Substitutions in an antibody Fv designed against a glutathione S-transferase

The target is a glutathione S-transferase from Chloroflexota, possibly a single domain of it: MGEYRPASLAVEGFIHASLPGQVLGVANRFYAGRQDLLLLWIDPQRLRPTIRYELADGDLFPHLYGALNLEAVLAVVSFQPDADGIFRRLPPGA

The starting binder is an antibody Fv, with heavy (HC) and light (LC) variable domains: VH: EVQLQQSGAELVKAGASVKLSCPASGLTDTSYNMHWVKQRPEQGLEWIGRINISKGDTKFDPKFQGKATITADTSSNTAYLQLSSLTSEDTAVYYCARRYHIHFDYWGQGTTLTVSS VL: DIQMTQSSSSFSVSLGDRVTITCKATEDIEFYLAWYQQKPGSAPRLLISGASVLYTGVPSRFSGSGSGKDYTLSITSLQTEDVATYYCQQIYKLPFTFGGGTKLEIK

Predicted structure:
Amino acid sequence: MGEYRPASLAVEGFIHASLPGQVLGVANRFYAGRQDLLLLWIDPQRLRPTIRYELADGDLFPHLYGALNLEAVLAVVSFQPDADGIFRRLPPGA
Amino acid sequence: EVQLQQSGAELVKAGASVKLSCPASGLTDTSYNMHWVKQRPEQGLEWIGRINISKGDTKFDPKFQGKATITADTSSNTAYLQLSSLTSEDTAVYYCARRYHIHFDYWGQGTTLTVSS
Amino acid sequence: DIQMTQSSSSFSVSLGDRVTITCKATEDIEFYLAWYQQKPGSAPRLLISGASVLYTGVPSRFSGSGSGKDYTLSITSLQTEDVATYYCQQIYKLPFTFGGGTKLEIK
Repeated sequence: MGEYRPASLAVEGFIHASLPGQVLGVANRFYAGRQDLLLLWIDPQRLRPTIRYELADGDLFPHLYGALNLEAVLAVVSFQPDADGIFRRLPPGA
Repeated sequence: EVQLQQSGAELVKAGASVKLSCPASGLTDTSYNMHWVKQRPEQGLEWIGRINISKGDTKFDPKFQGKATITADTSSNTAYLQLSSLTSEDTAVYYCARRYHIHFDYWGQGTTLTVSS
Repeated sequence: DIQMTQSSSSFSVSLGDRVTITCKATEDIEFYLAWYQQKPGSAPRLLISGASVLYTGVPSRFSGSGSGKDYTLSITSLQTEDVATYYCQQIYKLPFTFGGGTKLEIK
């Protein structure tokens, strides 16, 4: 069974996820300037781990309490900032 | 404004236990980890462990297993560090620090613990 | 456990200098590296997370770089208020571990 276990699952106890409208804010807050990001589009109906929407920095963010099962991943796309290191657009498929 | 206002300095005899508190004010988030860090001049900064505020689960550096207990009271937004069987090696400044994602962004001012023989 | 080594325990510096502090991990920590500033009597202050992401309110003369096992904090145009001890920390795997610290002193 394919699954994804990022460092945050082991060290924080959950996986950080975002709704489409939250992605650019999160990318700029935690990943500004990174050229190597992939954006995983996830179908919440296919997720096995519990999703909790929890208040952080004034907004409700989805946190996955368990490994991300790969059957829930609909697409994987490259996610690039503009030349100045700022993320301003979601890639197609948002 | 977010403040972690740690409890005051403690002078405690060897062999006893102590419970340090870290009340958080101005922090409305319901999901984050609270961490505890020990600092001694000769040993630098040492991570002790953390508690997930929303779930209550804990993780520890193996060196502090059996020495340290971390708890939280969500109604008062306070985390606690209990240290048992105190020795002179426990004399240090203890910090609480809030982590969310990659940021350890809020730190308490530190509590000085002195263990006397 | 992942060990973090800072190459120097202290630097003697002059105001206006460019200062570079290095931090080496015993294994790849995949950019999960933070830098802190600490002044006597105070808690550590977050400067940089994710190896290169400047935290809110931190002056732009601070910058971070590196990958894999090797990471660097740079301070351009050193100011009086930058005299402090600087720590790196890996936040990739438990237990989290800190470098030994680098104290900046004015010559």

The target site includes helical residues (Ala7, Val11, Glu12, Arg29, Phe30), strand residues (Glu54 to Ala56, His63) and loop residues (Phe14, His16, Tyr31, Arg34, Asp57, Tyr65). Binder residues always carry HC or LC and are numbered sequentially along each chain, not by an antibody scheme. Every structure and binding effect here, however believable, is computed rather than measured. Each variant is compared with the parent sequence, meaning the best design up to that point.

The first variant has leucine in place of HC Tyr100 and valine in place of HC Ile102, both in CDR-H3. The tyrosine hydrogen-bonds to target His16 and His63 and lies against Phe30 and Ala56, while the isoleucine touches Phe30. Introducing the pair sharply lowers predicted affinity, and neither is kept. The binder can no longer be placed reliably on the target. Lost hydrogen bonds and reduced bulk are plausible causes, but this variant cannot separate the two substitutions.

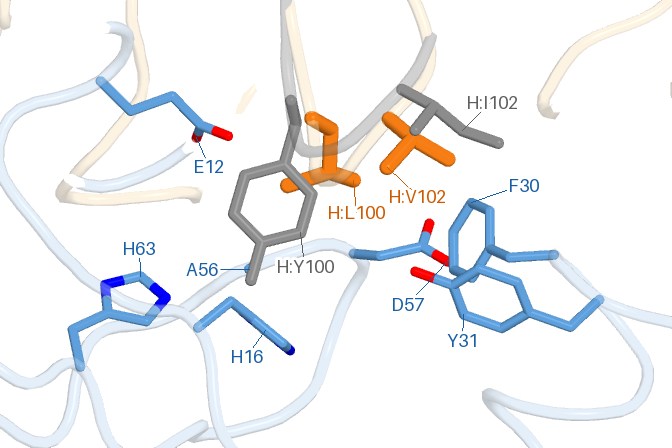
Leucine at HC 100 and valine at HC 102 near target His16, Phe30 and His63, with old side chains gray, new ones orange and target residues blue. Here and below, any dashes link polar atoms that lie close in one sampled model; the discussion ignores those that don't recur across predictions.

Next comes arginine in place of LC Lys93, a CDR-L3 residue that only grazes target Val11. With arginine, the binder is predicted to grip the target about the same, so the lysine stays. The new side chain is just as marginal a contact, and trading one long cation for another at the rim probably changes little.

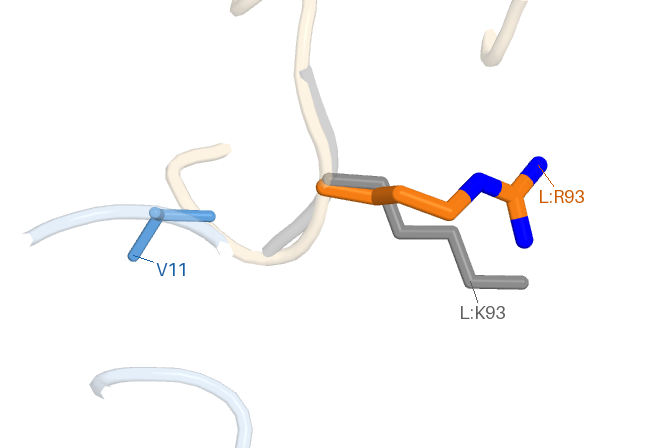
Arginine in place of LC Lys93, with target Val11.

Phenylalanine in place of HC Tyr100 keeps the ring but removes the hydroxyl from the residue that hydrogen-bonds to target His16 and His63. Following this substitution, predicted binding is greatly reduced, and the variant is dropped. No dependable bound arrangement emerges. Since only the hydroxyl is missing, its hydrogen bonding to the histidines is likely to be central.

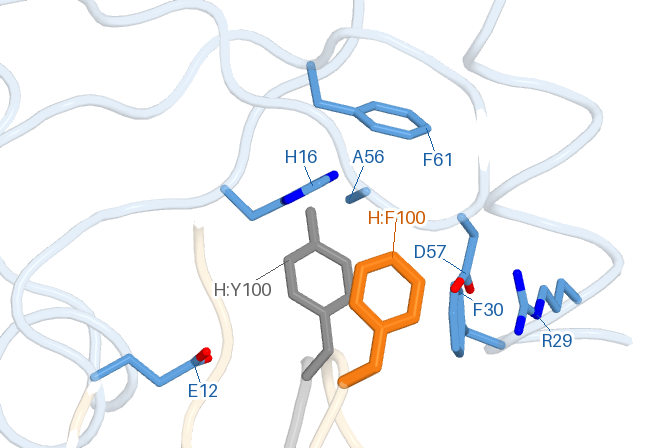
Phenylalanine in place of HC Tyr100, with target His16, Phe30 and Phe61.

Methionine in place of HC Asn33 alters a CDR-H1 residue that rests against target Glu12 and hydrogen-bonds to its backbone. All told, the methionine variant is predicted to bind more weakly and is set aside. Methionine still touches Glu12, but the hydrogen bond is gone. HC Asn52 also loses its bond to that backbone, HC Ser54 its bond to Tyr65, and HC Asp29 its contact with Leu55. The longer side chain may be displacing its neighbours.

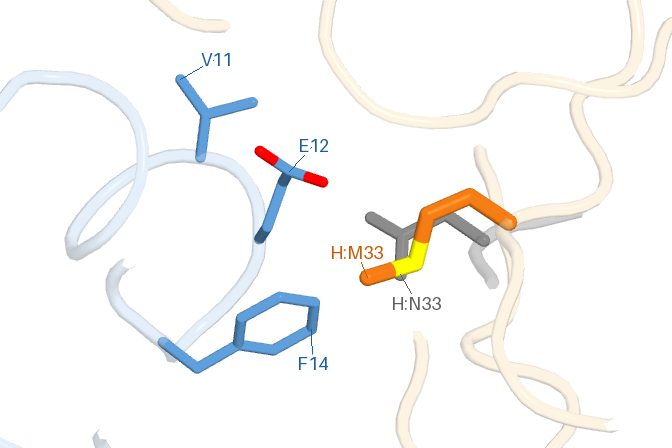
Methionine in place of HC Asn33, with target Val11, Glu12 and Phe14.

In CDR-H2, asparagine goes in place of HC Lys55, which leans on target Tyr65 and holds its positive charge near Arg52. As a result, predicted affinity increases, and this variant becomes the parent sequence. Asparagine makes only faint contact with either residue, while HC Tyr100 gains a contact with Phe14. Relief of the repulsion from Arg52 probably outweighs the packing given up.

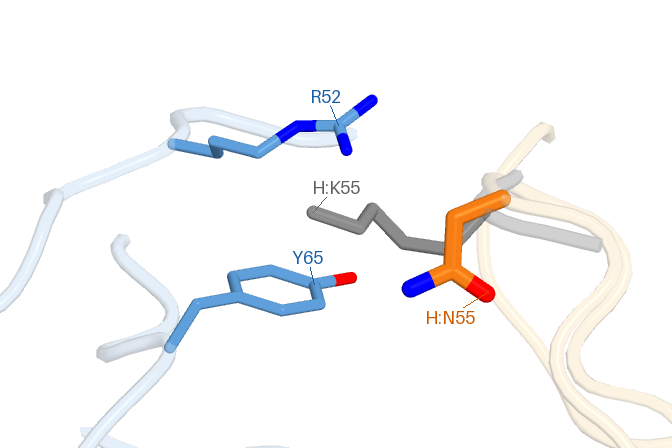
Asparagine in place of HC Lys55, with target Arg52 and Tyr65.

Alanine in place of HC Tyr100 trims a side chain that now touches target Phe14, Phe30 and Ala56 besides bonding to His16 and His63. The bottom line is far poorer predicted binding, and tyrosine is retained. The model finds no convincing way to seat this binder, presumably because a methyl group can neither fill the space nor bond to the histidines.

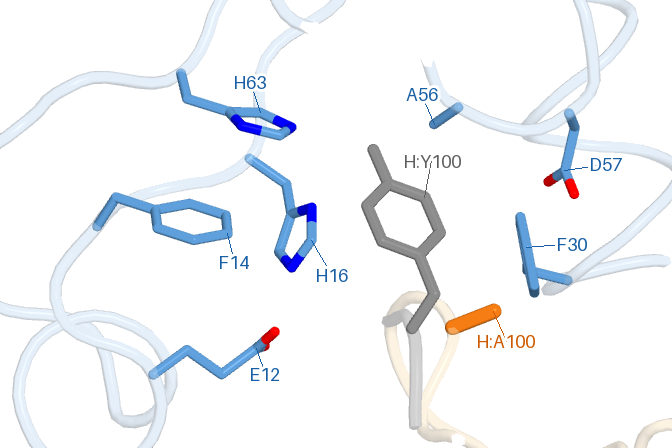
Alanine in place of HC Tyr100, with target Phe14, His16, Phe30 and His63.

Another variant combines glutamate in place of HC His103, which touches target Phe30, with lysine in place of LC Phe31, which lies along Arg34 from CDR-L1. Introducing these charges lowers predicted affinity substantially, and both are discarded. The glutamate keeps the Phe30 contact and forms a salt bridge with Arg29, but the lysine sets a positive charge beside Arg34. Elsewhere, HC Arg98 loses its salt bridge to Asp57, and HC Ser31 and HC Ser54 lose hydrogen bonds to Leu55 and Glu54, respectively. Either substitution could be responsible, and a new salt bridge is evidently no guarantee of a better interface.

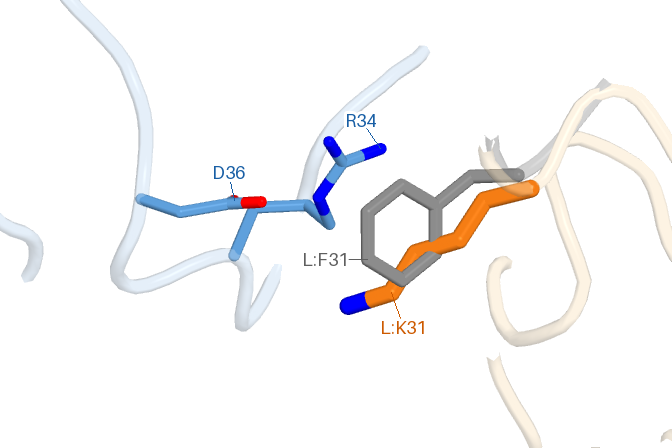
Lysine in place of LC Phe31, with target Arg34 and Asp36.

Glutamine in place of HC Tyr100 puts a flexible amide where the tyrosine meets target Phe14, His16, Phe30 and His63. With glutamine, the binder is expected to grip far worse, and the parent sequence stands. Its position on the target becomes uncertain. Taken with phenylalanine, this suggests that the site needs both a rigid ring and a polar tip.

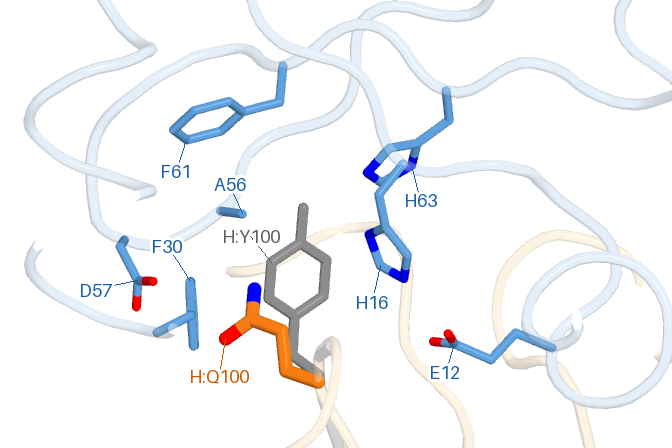
Glutamine in place of HC Tyr100, with target His16, Phe30 and His63.

Serine in place of HC Asp29 is paired with leucine in place of HC Tyr100. The aspartate, in CDR-H1, touches target Leu55 and Ala56 and bonds to the Asp57 backbone, despite sharing that residue's charge; the tyrosine bonds to His16 and His63. Following the two substitutions, modelled binding is severely reduced, and neither is carried forward. There is no trustworthy complex to inspect. Losing the tyrosine could account for this by itself, so little is learned about the serine.

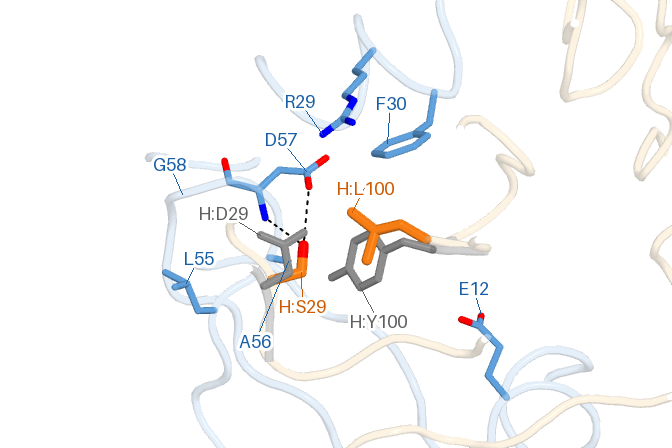
Serine at HC 29 and leucine at HC 100, with target Phe30, Leu55, Ala56 and Asp57.

Histidine in place of HC Asn52 comes together with leucine in place of LC Tyr92. The asparagine, in CDR-H2, hydrogen-bonds to the target Glu12 backbone, and the tyrosine, in CDR-L3, touches Ala7. All told, this variant is predicted to bind more strongly, and it becomes the parent sequence. Histidine gives up the Glu12 bond but sits against Phe14 and hydrogen-bonds to Tyr65, while leucine merely brushes Ala7 and Val11. HC Thr30 loses its hydrogen bonding to Leu55, and HC Ser31 its bond to Glu54. A polar ring plausibly suits this aromatic patch, although the gain belongs to the pair.

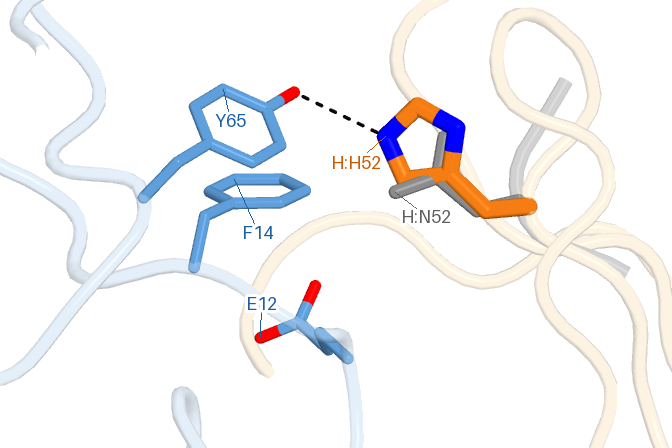
Histidine in place of HC Asn52, with target Glu12, Phe14 and Tyr65.

The next pair is threonine in place of HC Asp29, which contacts target Leu55 through Asp57, and lysine in place of HC His52, which meets Phe14 and Tyr65. As a result, predicted affinity decreases steeply, and the pair is rejected. Threonine retains only the Ala56 contact, and lysine hardly reaches Glu12, Phe14 or Tyr65. HC Thr28 and HC Thr30 gain hydrogen bonds to the backbones of Asp57 and Leu55, respectively, but the salt bridge from HC Arg98 disappears. The losses apparently dominate, though the blame cannot be divided between the substitutions.

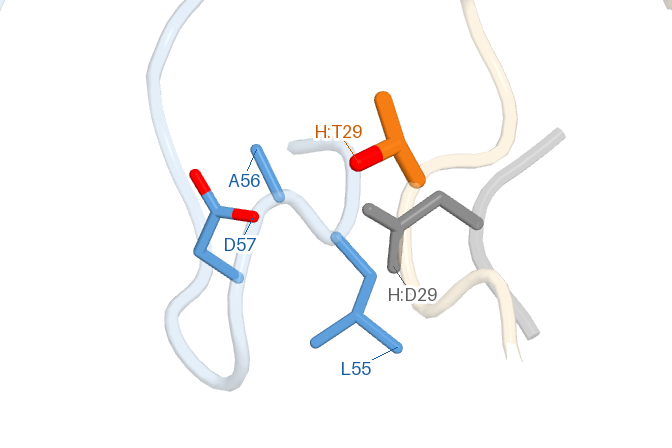
Threonine in place of HC Asp29, with target Leu55, Ala56 and Asp57.

Aspartate in place of HC Arg98 reverses a CDR-H3 charge that pairs with target Asp57 but also lies near the positive Arg29. The prediction comes down to much poorer binding, so arginine remains. No credible docking results. Turning the attraction to Asp57 into repulsion probably costs far more than any relief near Arg29 returns.

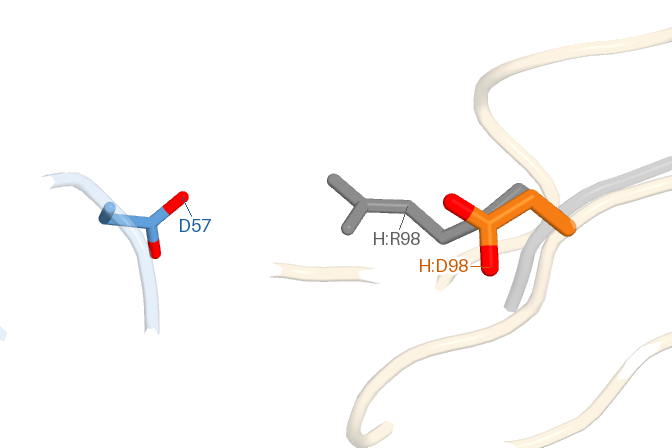
Aspartate in place of HC Arg98, with target Asp57.

Leucine in place of LC Phe96 shrinks a CDR-L3 side chain that rests on target Val11. Introducing it raises predicted affinity, making this variant the parent sequence. Leucine scarcely meets Val11; meanwhile HC His52 gains packing against Tyr65, and LC Val53 loses a contact with Phe30. The smaller residue may let the Fv settle differently, but the contacts do not clearly explain the gain.

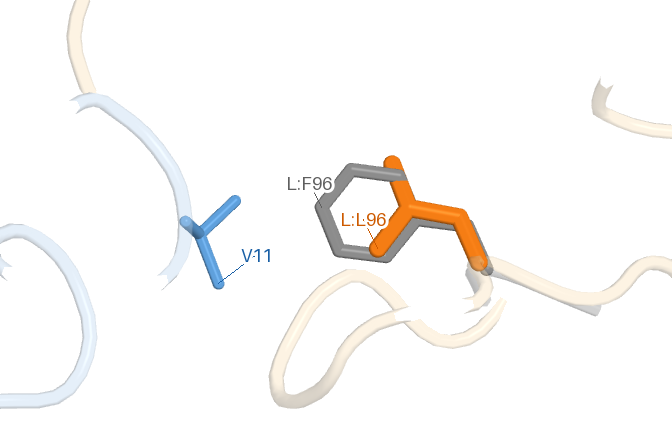
Leucine in place of LC Phe96, with target Val11.

Glutamine in place of HC His101 changes a CDR-H3 residue that nestles against target His16, Phe30 and Tyr31, hydrogen-bonding to Tyr31 and, through its own backbone, to Glu12. With glutamine, the computed grip is worse, and histidine is kept. The backbone bond and the His16 and Phe30 contacts survive, but all engagement with Tyr31 is lost, which is the likely cost.

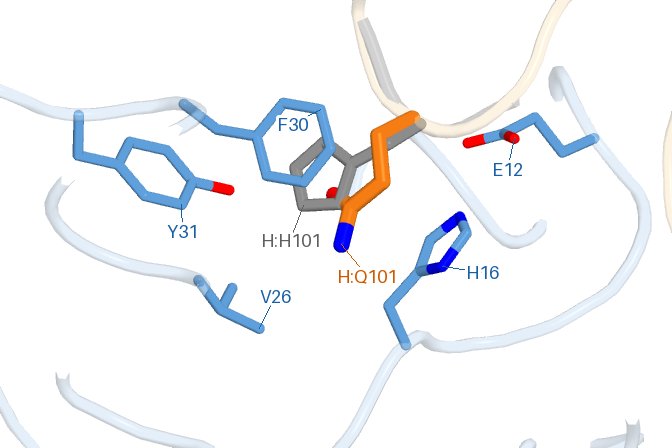
Glutamine in place of HC His101, with target Glu12, His16, Phe30 and Tyr31.

In CDR-L2, isoleucine goes in place of LC Val53, which touches target Tyr31. Following this substitution, predicted binding is essentially unaltered, and valine stays. Isoleucine reaches Phe30 as well as Tyr31, while LC Tyr32 loses its contact with Ala7. The gain and loss may simply cancel.

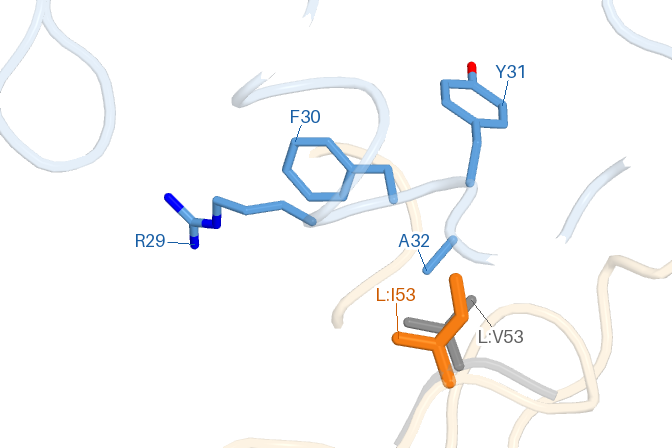
Isoleucine in place of LC Val53, with target Phe30 and Tyr31.

Tryptophan in place of LC Phe31 enlarges the ring lying along target Arg34. All told, the tryptophan variant is predicted to bind about as well as the parent sequence, which is retained. The new ring keeps the Arg34 contact and extends to Tyr31. Either aromatic can lie against an arginine, and the extra surface seems to add little.

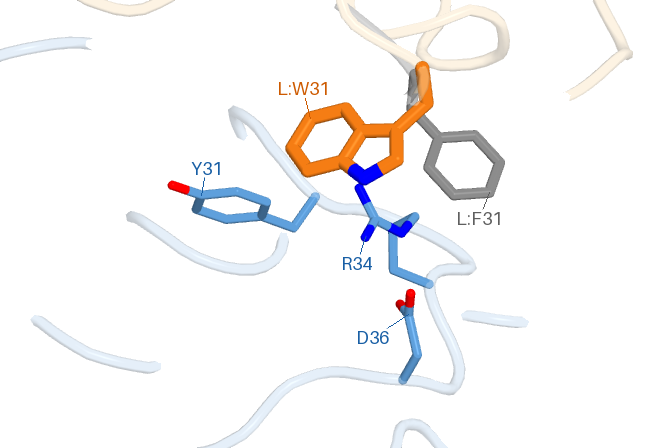
Tryptophan in place of LC Phe31, with target Tyr31, Arg34 and Asp36.

Lysine in place of HC Asn33 brings a positive charge to the residue that touches target Glu12 and bonds to its backbone. As a result, predicted affinity falls sharply, and asparagine stays. Lysine preserves both interactions but forms no salt bridge. HC Ser31 gains a contact with Phe14, yet HC His52 loses its packing against Phe14 and Tyr65, and HC Tyr100 parts from Phe14. As with methionine, a long side chain here appears to disrupt the surrounding contacts.

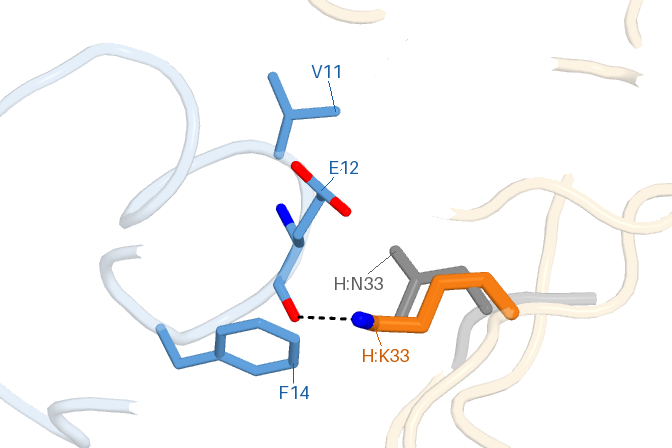
Lysine in place of HC Asn33, with target Val11, Glu12 and Phe14.

The best design overall carries HC His52, HC Asn55, LC Leu92 and LC Leu96. It is predicted to bind far better than the starting Fv, with a confidently modelled interface.

Its sequence is: VH: EVQLQQSGAELVKAGASVKLSCPASGLTDTSYNMHWVKQRPEQGLEWIGRIHISNGDTKFDPKFQGKATITADTSSNTAYLQLSSLTSEDTAVYYCARRYHIHFDYWGQGTTLTVSS VL: DIQMTQSSSSFSVSLGDRVTITCKATEDIEFYLAWYQQKPGSAPRLLISGASVLYTGVPSRFSGSGSGKDYTLSITSLQTEDVATYYCQQILKLPLTFGGGTKLEIK

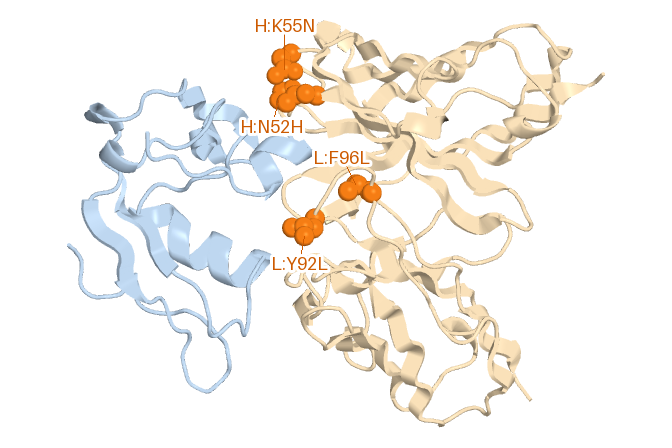
The final complex, with the target pale blue, the binder pale orange and the side chains that differ from the start as orange spheres.

Against this target, the predictions favor an interface centred on CDR-H3. HC 100 needs tyrosine, whose ring in the final model meets Phe14, His16 and Ala56 and whose hydroxyl bonds to His63. HC 101 does better with histidine than glutamine against Tyr31, and HC 98 calls for a positive charge opposite Asp57, supplied by arginine. HC Ile102 and HC His103 cover Phe30, though neither was changed alone.

Around that core, the models prefer a short, polar asparagine at HC 33 by the Glu12 backbone and a neutral residue at HC 55 near Arg52. Histidine at HC 52, against Phe14 and Tyr65, and leucine at LC 92 are supported as a pair. The light chain looks more forgiving: leucine is favored over phenylalanine at LC 96, while either aromatic tried at LC 31, valine or isoleucine at LC 53, and lysine or arginine at LC 93 serve about equally. The predictions argue against replacing HC Tyr100, putting long side chains at HC 33, reversing the charge at HC 98, and placing lysine beside target Arg52 or, less certainly, Arg34.